# A minibinder against a bacterial S24/S26 peptidase domain protein

The starting design was a 66-residue minibinder that laid two β-strands against its target, a bacterial peptidase S24/S26A/S26B/S26C domain-containing protein. All structures and outcomes here were computed, and none rests on a binding measurement.

Target sequence: MAEGFKARNLSVLAYANGFTLWHYITPDVAADVDTADYFLEARDMLRVGDFIIANTNRDATMSGGLFVVASSGANGVDVRDMTAIGTSNTD

Starting design: QPYELDVKAKEEDGDQIFRGKVRNKSKSENVVLILRFVAPNGRSAPVELKLLPGDTMKFINFIDLQ

Folding the sequences together gives this model.
Amino acid sequence: MAEGFKARNLSVLAYANGFTLWHYITPDVAADVDTADYFLEARDMLRVGDFIIANTNRDATMSGGLFVVASSGANGVDVRDMTAIGTSNTD
Amino acid sequence: QPYELDVKAKEEDGDQIFRGKVRNKSKSENVVLILRFVAPNGRSAPVELKLLPGDTMKFINFIDLQ
């Protein structure tokens, strides 16, 4: 069962001109994180177009990737599906 | 002073958490801040924030205390 959003696992990396770069880390898998309103508690900080560099599935074989904030406002918060990074390892 | 900064810190479950807000009060000049979040164990994380005139942003940051 997914643990859900933890504000303490979200960190600002940089901010410029209305754009925020974030990092988020979680034991949840990417599919849980891209569920509507997963980031609802961060609604007052997340803006449309922000990037979230994510580490998901933290307590197992961790995945890394990028989410973009698709909407954030009175109707909730949504991110697009994670663009996974480094999904192949041929070593 | 050309900016307003409010930061609160809390320790929770082995992490140091910083939550805050920055507002650029100038109507004509950019504000660039380098915030260094320093945890009780000495670990720190610098973050650069660039705000155009009149801009406001809110942030959160955590540092693992182990």

The binder's fourth strand made backbone hydrogen bonds with target Tyr15 and Asn17, and its fifth did so with target Val12. Several binder side chains gathered around the ring of target Tyr15, while salt bridges reached target Arg8, Asp44 and Arg47. Each variant was made from the best design so far and compared with it.

## Phenylalanine in place of Glu48, alanine in place of Leu49

The first variant altered two neighbours on the binder's fourth strand. Glu48 had shared a backbone hydrogen bond with target Tyr15, and Leu49 had rested against the same tyrosine. With phenylalanine and alanine there, the design ranked far lower and was dropped.

No reliable binding arrangement emerged. Alanine may have left too little nonpolar surface against the tyrosine, but the effects of the two replacements could not be separated.

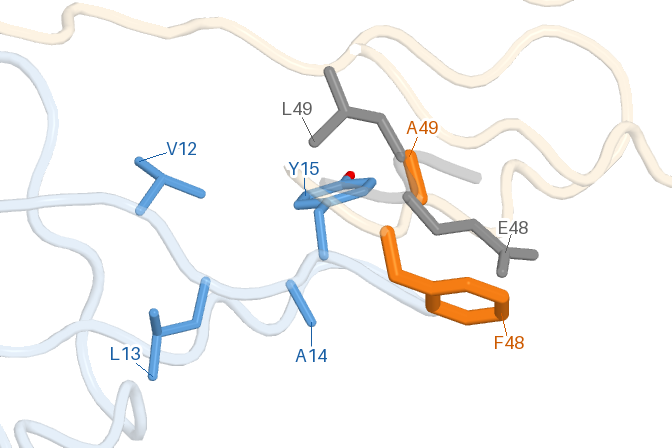
Phenylalanine and alanine in place of binder Glu48 and Leu49, with old side chains gray, new ones orange, and target Val12, Leu13, Ala14 and Tyr15 blue. The close-ups each come from a single predicted structure, whose polar contacts are dashed; the description keeps to bonds found in a majority of the models.

## Glycine in place of Lys50

Binder Lys50 lay against target Ala16 and bonded through its backbone to target Tyr15 and Asn17. Cutting it back to glycine left the modelled interaction about as strong as before, and lysine stayed.

Glycine kept both backbone bonds but lost the alanine contact. Elsewhere, binder Val47 reached target Leu13, and binder Asn61 bonded to the backbone of target Val12. Position 50 seemed to contribute mainly through its main chain.

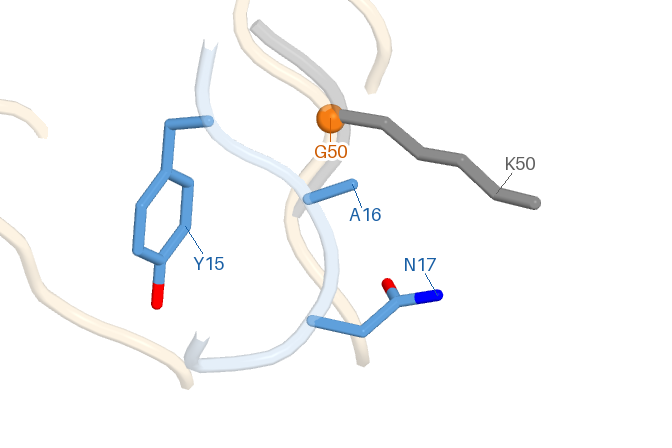
Glycine in place of binder Lys50, beside target Tyr15, Ala16 and Asn17.

## Lysine in place of Glu48, glutamine in place of Thr56

Both original binder residues met the target through backbone hydrogen bonds, Glu48 with target Tyr15 and Thr56 with target Arg47. The ranking hardly moved when lysine and glutamine took their places, and the pair was not adopted.

Both bonds persisted. Main-chain bonding is open to many kinds of residue, which probably explains why even a charge reversal was accommodated.

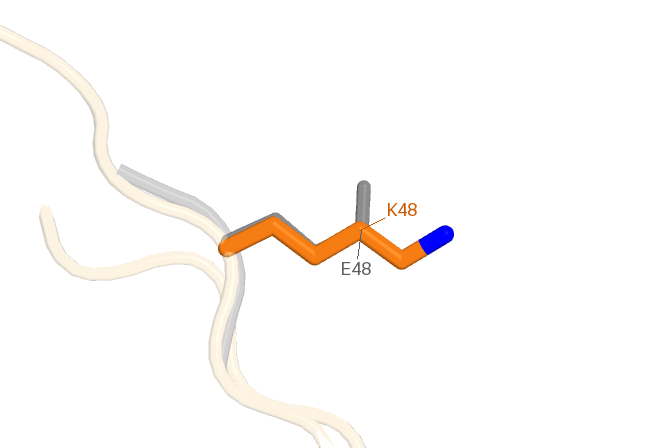
Lysine in place of binder Glu48, with no target residue near enough to be drawn.

## Tryptophan in place of Leu49

A single replacement put tryptophan where binder Leu49 had touched target Tyr15. This variant ranked far lower, so leucine remained.

The binder could no longer be placed on the target with confidence. Tryptophan offers plenty of nonpolar surface, but its rigid double ring may have been too bulky to fit beside the tyrosine while the strands stayed paired.

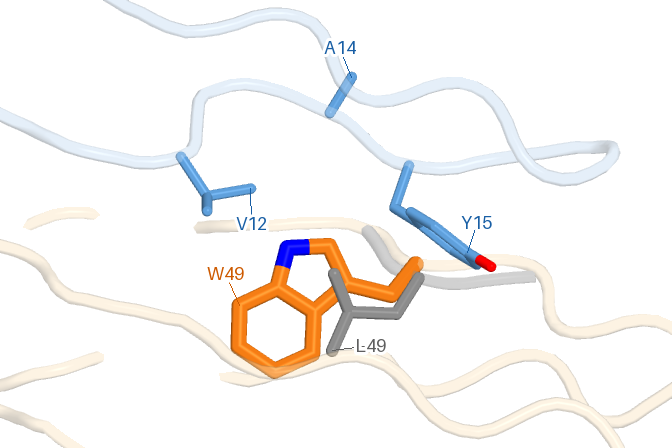
Tryptophan in place of binder Leu49, near target Val12, Ala14 and Tyr15.

## Phenylalanine in place of Leu51, glycine in place of Asp55

Binder Leu51 and Asp55 both contacted target Tyr15, and the aspartate also gave it a hydrogen bond and formed a salt bridge with target Arg47. The variant carrying phenylalanine and glycine ranked about level with the starting design and was not kept.

Phenylalanine still leaned on the tyrosine, whereas glycine made no lasting target contact. A new hydrogen bond from the backbone of binder Thr56 to target Tyr15, or the larger ring, may have offset the loss. Alternatively, the aspartate's contacts may have been worth little.

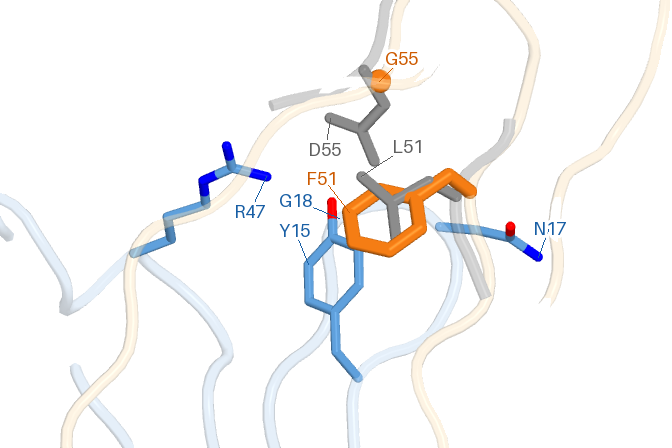
Phenylalanine and glycine in place of binder Leu51 and Asp55, with target Tyr15, Asn17, Gly18 and Arg47.

## Threonine in place of Lys58, leucine in place of Ile60

On the binder's fifth strand, Lys58 formed a salt bridge with target Asp44. Binder Ile60 nestled among target Ala7, Leu10 and Met45 while its backbone paired with target Val12. Introducing threonine and leucine sent the design far down the ranking, and both were discarded.

The prediction gave no dependable complex. Threonine cannot form the salt bridge, and leucine branches differently from isoleucine and favors strands less, so either replacement or both could have been responsible.

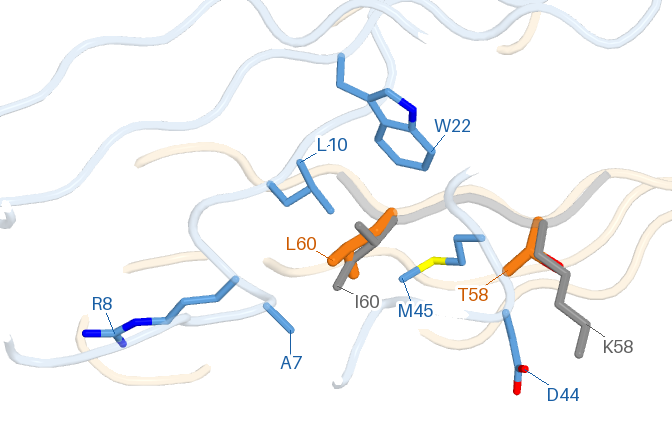
Threonine and leucine in place of binder Lys58 and Ile60, near target Ala7, Leu10, Asp44 and Met45.

## Serine in place of Phe62

Binder Phe62, farther along the fifth strand, touched target Arg8, Asn9 and Ser11 and made a backbone hydrogen bond to the last of these. With serine in its place, the modelled interaction got much stronger, and this variant became the best design so far.

Binder Ser62 stayed against target Arg8, added a hydrogen bond to its backbone and kept the bond to target Ser11. Two hydrogen bonds disappeared, from binder Lys50 to target Asn17 and from binder Asn61 to target Ser11. A small hydroxyl-bearing side chain probably suited this polar patch better than a large ring did.

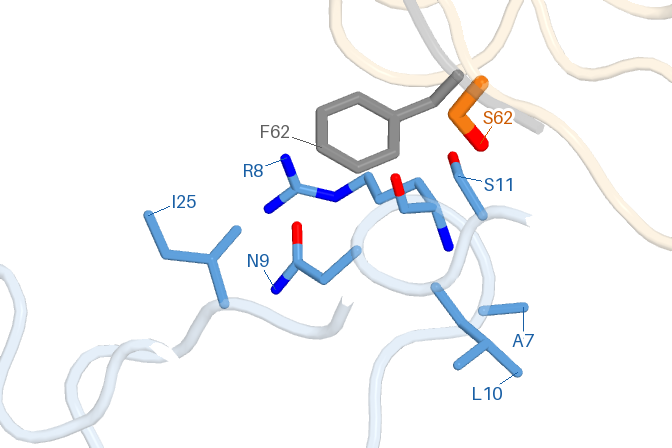
Serine in place of binder Phe62, beside target Arg8, Asn9, Leu10 and Ser11.

## Isoleucine in place of Ser62

Isoleucine next replaced the binder's new Ser62, which had bonded to target Ser11 and the backbone of target Arg8. The result was a much weaker modelled interaction, and serine was retained.

Isoleucine still touched the arginine and bonded to target Ser11, but had no hydroxyl for the arginine's backbone. Binder Asp13 and Ile17 also stopped resting on that arginine, although binder Lys50 regained its bond to target Asn17. With phenylalanine and isoleucine both trailing serine, the site appeared to favor small size, hydrogen bonding or both.

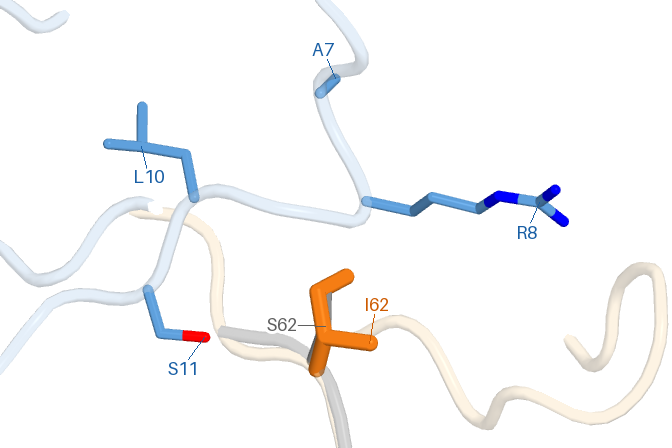
Isoleucine in place of binder Ser62, with target Ala7, Arg8, Leu10 and Ser11.

## Valine in place of Met57

Binder Met57 belonged to the cluster around target Tyr15. Exchanging it for valine made the modelled interaction weaker, so methionine stayed.

Valine also touched the tyrosine, and the contacts alone did not explain the decline. Methionine's longer, flexible chain may have fitted the ring more closely.

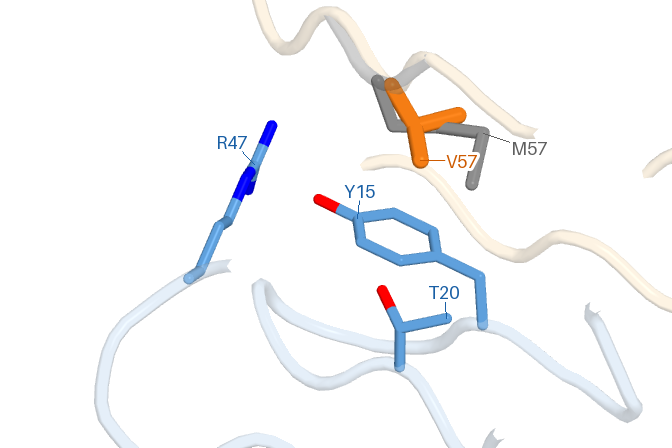
Valine in place of binder Met57, near target Tyr15, Thr20 and Arg47.

## Phenylalanine in place of Ile60

This replacement brought an aromatic ring to the spot where binder Ile60 met target Ala7, Leu10 and Met45. The variant ranked lower than the best design so far and was set aside.

Phenylalanine kept those contacts and the backbone bond to target Val12. In addition, binder Arg19 formed a salt bridge with target Asp44, binder Lys50 bonded to target Asn17, and binder Phe59 reached target Trp22. These gains did not account for the outcome; perhaps the ring fitted the nonpolar patch less comfortably than isoleucine.

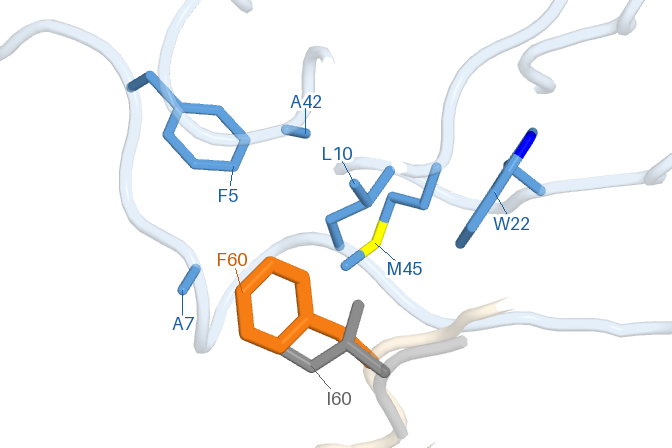
Phenylalanine in place of binder Ile60, among target Ala7, Leu10, Trp22 and Met45.

## Glutamate in place of Asp13, lysine in place of Glu48

In the best design so far, the binder's loop residue Asp13 lay against target Arg8 in a salt bridge, and binder Glu48 paired with the backbone of target Tyr15. Glutamate and lysine together strengthened the modelled interaction, and both were carried forward alongside Ser62.

Each new residue repeated its predecessor's contacts. The gains came elsewhere: binder Lys50 recovered its backbone bond to target Asn17 and added another hydrogen bond to it, and binder Asn61 bonded again to target Ser11. Glutamate's longer reach or the altered charge on the fourth strand might have let the binder settle better, but neither replacement could be credited alone.

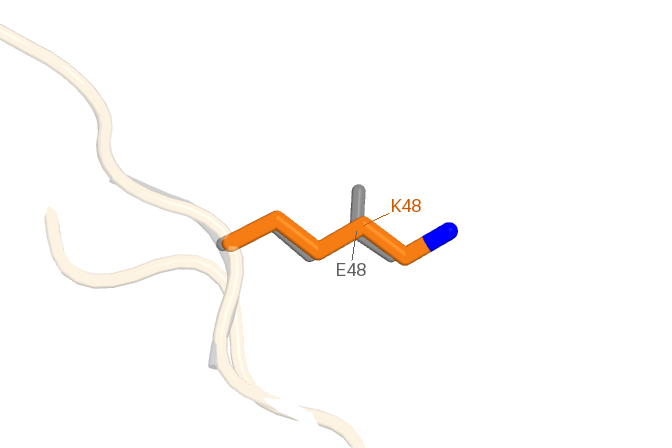
Lysine in place of binder Glu48, with no target residue within drawing range.

## Proline in place of Lys48

Binder Lys48, whose only target contact was its backbone bond with Tyr15, gave way to proline. The modelled interaction was essentially unchanged, and lysine was kept.

Proline touched target Ala14 and preserved the backbone bond. Because proline has no amide hydrogen, that bond presumably used its carbonyl oxygen. Binder Lys50 also settled against target Asn17, and binder Asn61 switched its hydrogen bond from target Ser11 to the backbone of target Val12.

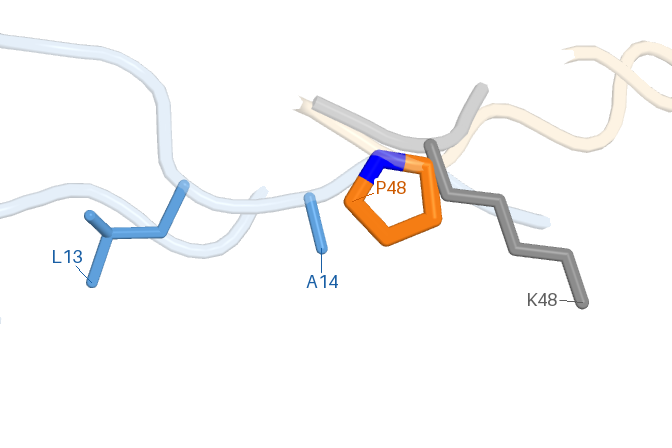
Proline in place of binder Lys48, beside target Leu13 and Ala14.

## Glutamate in place of Leu49

Here a charged glutamate took over from binder Leu49, next to target Tyr15. The design fell far lower in the ranking, and the replacement was abandoned.

No trustworthy placement of the binder was found. Burying a carboxylate against the ring would probably cost it favorable contact with water. Together with the tryptophan variant and the pair containing alanine, this suggested a need for a medium-sized nonpolar side chain.

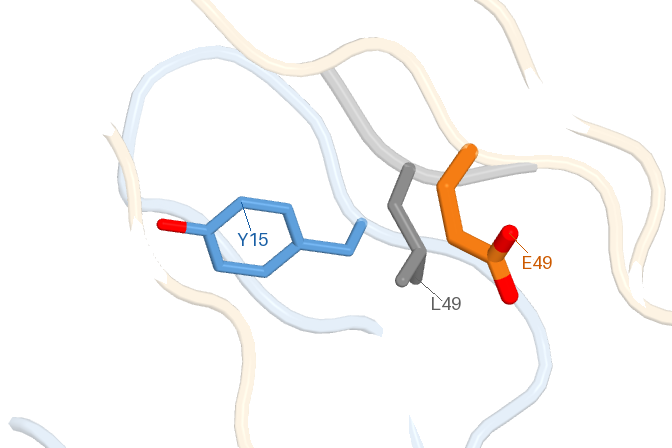
Glutamate in place of binder Leu49, next to target Tyr15.

## Glutamate in place of Ile60

Glutamate was also tried at binder Ile60, amid target Ala7, Leu10 and Met45. The modelled interaction became much weaker, and isoleucine held its place.

Glutamate kept the backbone pairing with target Val12, touched target Ala7 and Met45, and found a hydrogen bond to the backbone of target Arg8. It lost target Leu10, however, and binder Asn61 lost its bond to target Ser11. The new bond probably could not repay the cost of putting a charge in nonpolar surroundings.

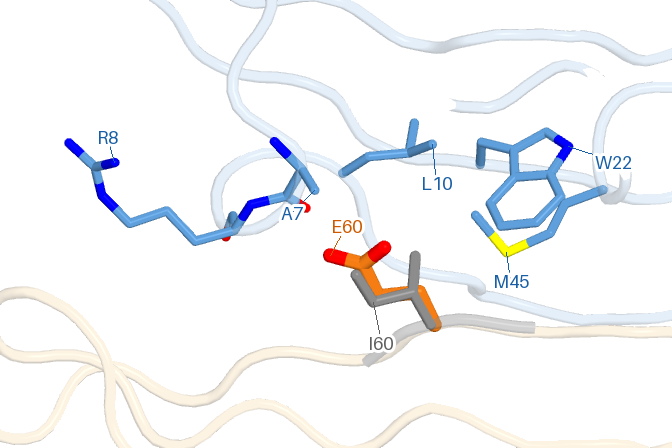
Glutamate in place of binder Ile60, among target Ala7, Arg8, Leu10 and Met45.

## Leucine in place of Asn61

Binder Asn61 hydrogen-bonded to target Ser11 and lay against target Val12. Leucine, similar in size but nonpolar, ranked higher, giving a new best design so far.

It gave up the hydrogen bond and kept the valine contact, while binder Lys50 came to rest against target Asn17. A hydrocarbon side chain was likely a better partner for valine, and the lost bond, which had come and gone in earlier variants, may have contributed little.

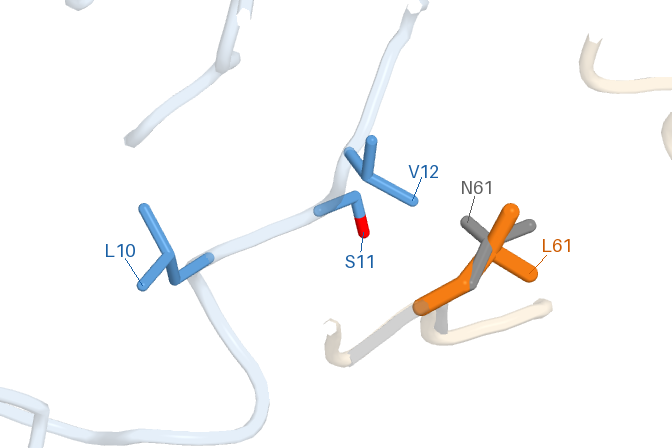
Leucine in place of binder Asn61, beside target Leu10, Ser11 and Val12.

## Methionine in place of Asp55, isoleucine in place of Phe59

Binder Asp55 held a hydrogen bond to target Tyr15 and a salt bridge to target Arg47, while binder Phe59 rested on target Val12. The combination of methionine and isoleucine ranked far lower and was not taken up.

Its position on the target was too uncertain for contacts to be read. Losing the aspartate had been tolerated in the earlier glycine-containing variant, so methionine's bulk or the missing aromatic ring seemed likelier causes, though neither was tested alone.

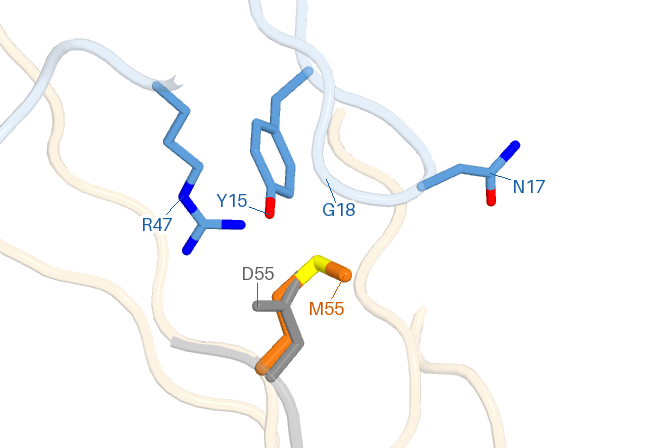
Methionine in place of binder Asp55, with the variant laid onto the earlier design's pose near target Tyr15, Asn17, Gly18 and Arg47.

## Glutamine in place of Glu13

Binder Glu13 touched target Arg8 and formed a salt bridge with it. Its neutral counterpart, glutamine, ranked about the same, so glutamate remained.

Glutamine kept the contact without the salt bridge. The charge therefore seemed dispensable, possibly because binder Asp15 already offered the arginine an acidic partner.

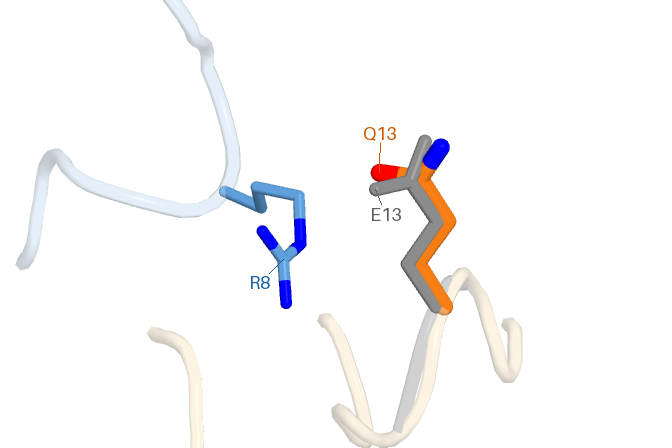
Glutamine in place of binder Glu13, next to target Arg8.

## The final design and what the target favored

The best design overall carried glutamate in place of Asp13, lysine in place of Glu48, leucine in place of Asn61 and serine in place of Phe62. It ranked far higher than the starting design, and its interface was predicted with confidence.

Final design: QPYELDVKAKEEEGDQIFRGKVRNKSKSENVVLILRFVAPNGRSAPVKLKLLPGDTMKFILSIDLQ

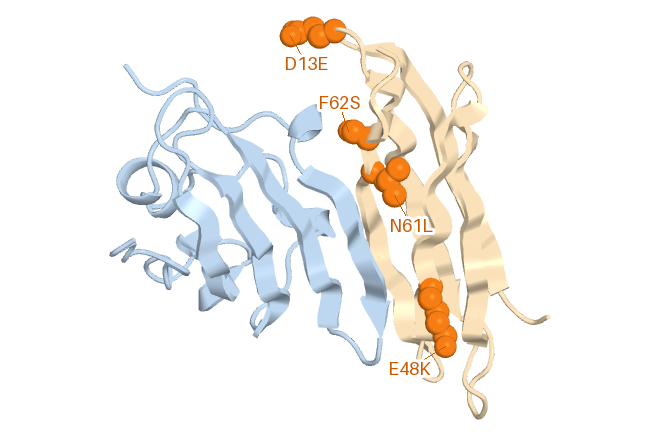
The whole final complex, with the target pale blue, the binder pale orange and side chains that differ from the start shown as orange spheres.

The predictions favored a binder whose fourth and fifth strands paired with the target's backbone and supported that pairing with well-fitted nonpolar side chains. Against target Tyr15, they preferred leucine at binder position 49 and methionine over valine at 57. Isoleucine at binder position 60 best suited target Ala7, Leu10 and Met45, and leucine at 61 suited target Val12. At binder position 62 they favored a small polar residue able to bond to the backbone of target Arg8. Binder positions 48 and 50, which worked largely through the backbone, were more permissive, and position 13 did not need a charge.

The predictions disfavored acidic or aromatic side chains at binder positions 49 and 60, and bulky nonpolar ones at 62. They also argued for caution in replacing binder Lys58 or Phe59, although each was altered only as part of a pair.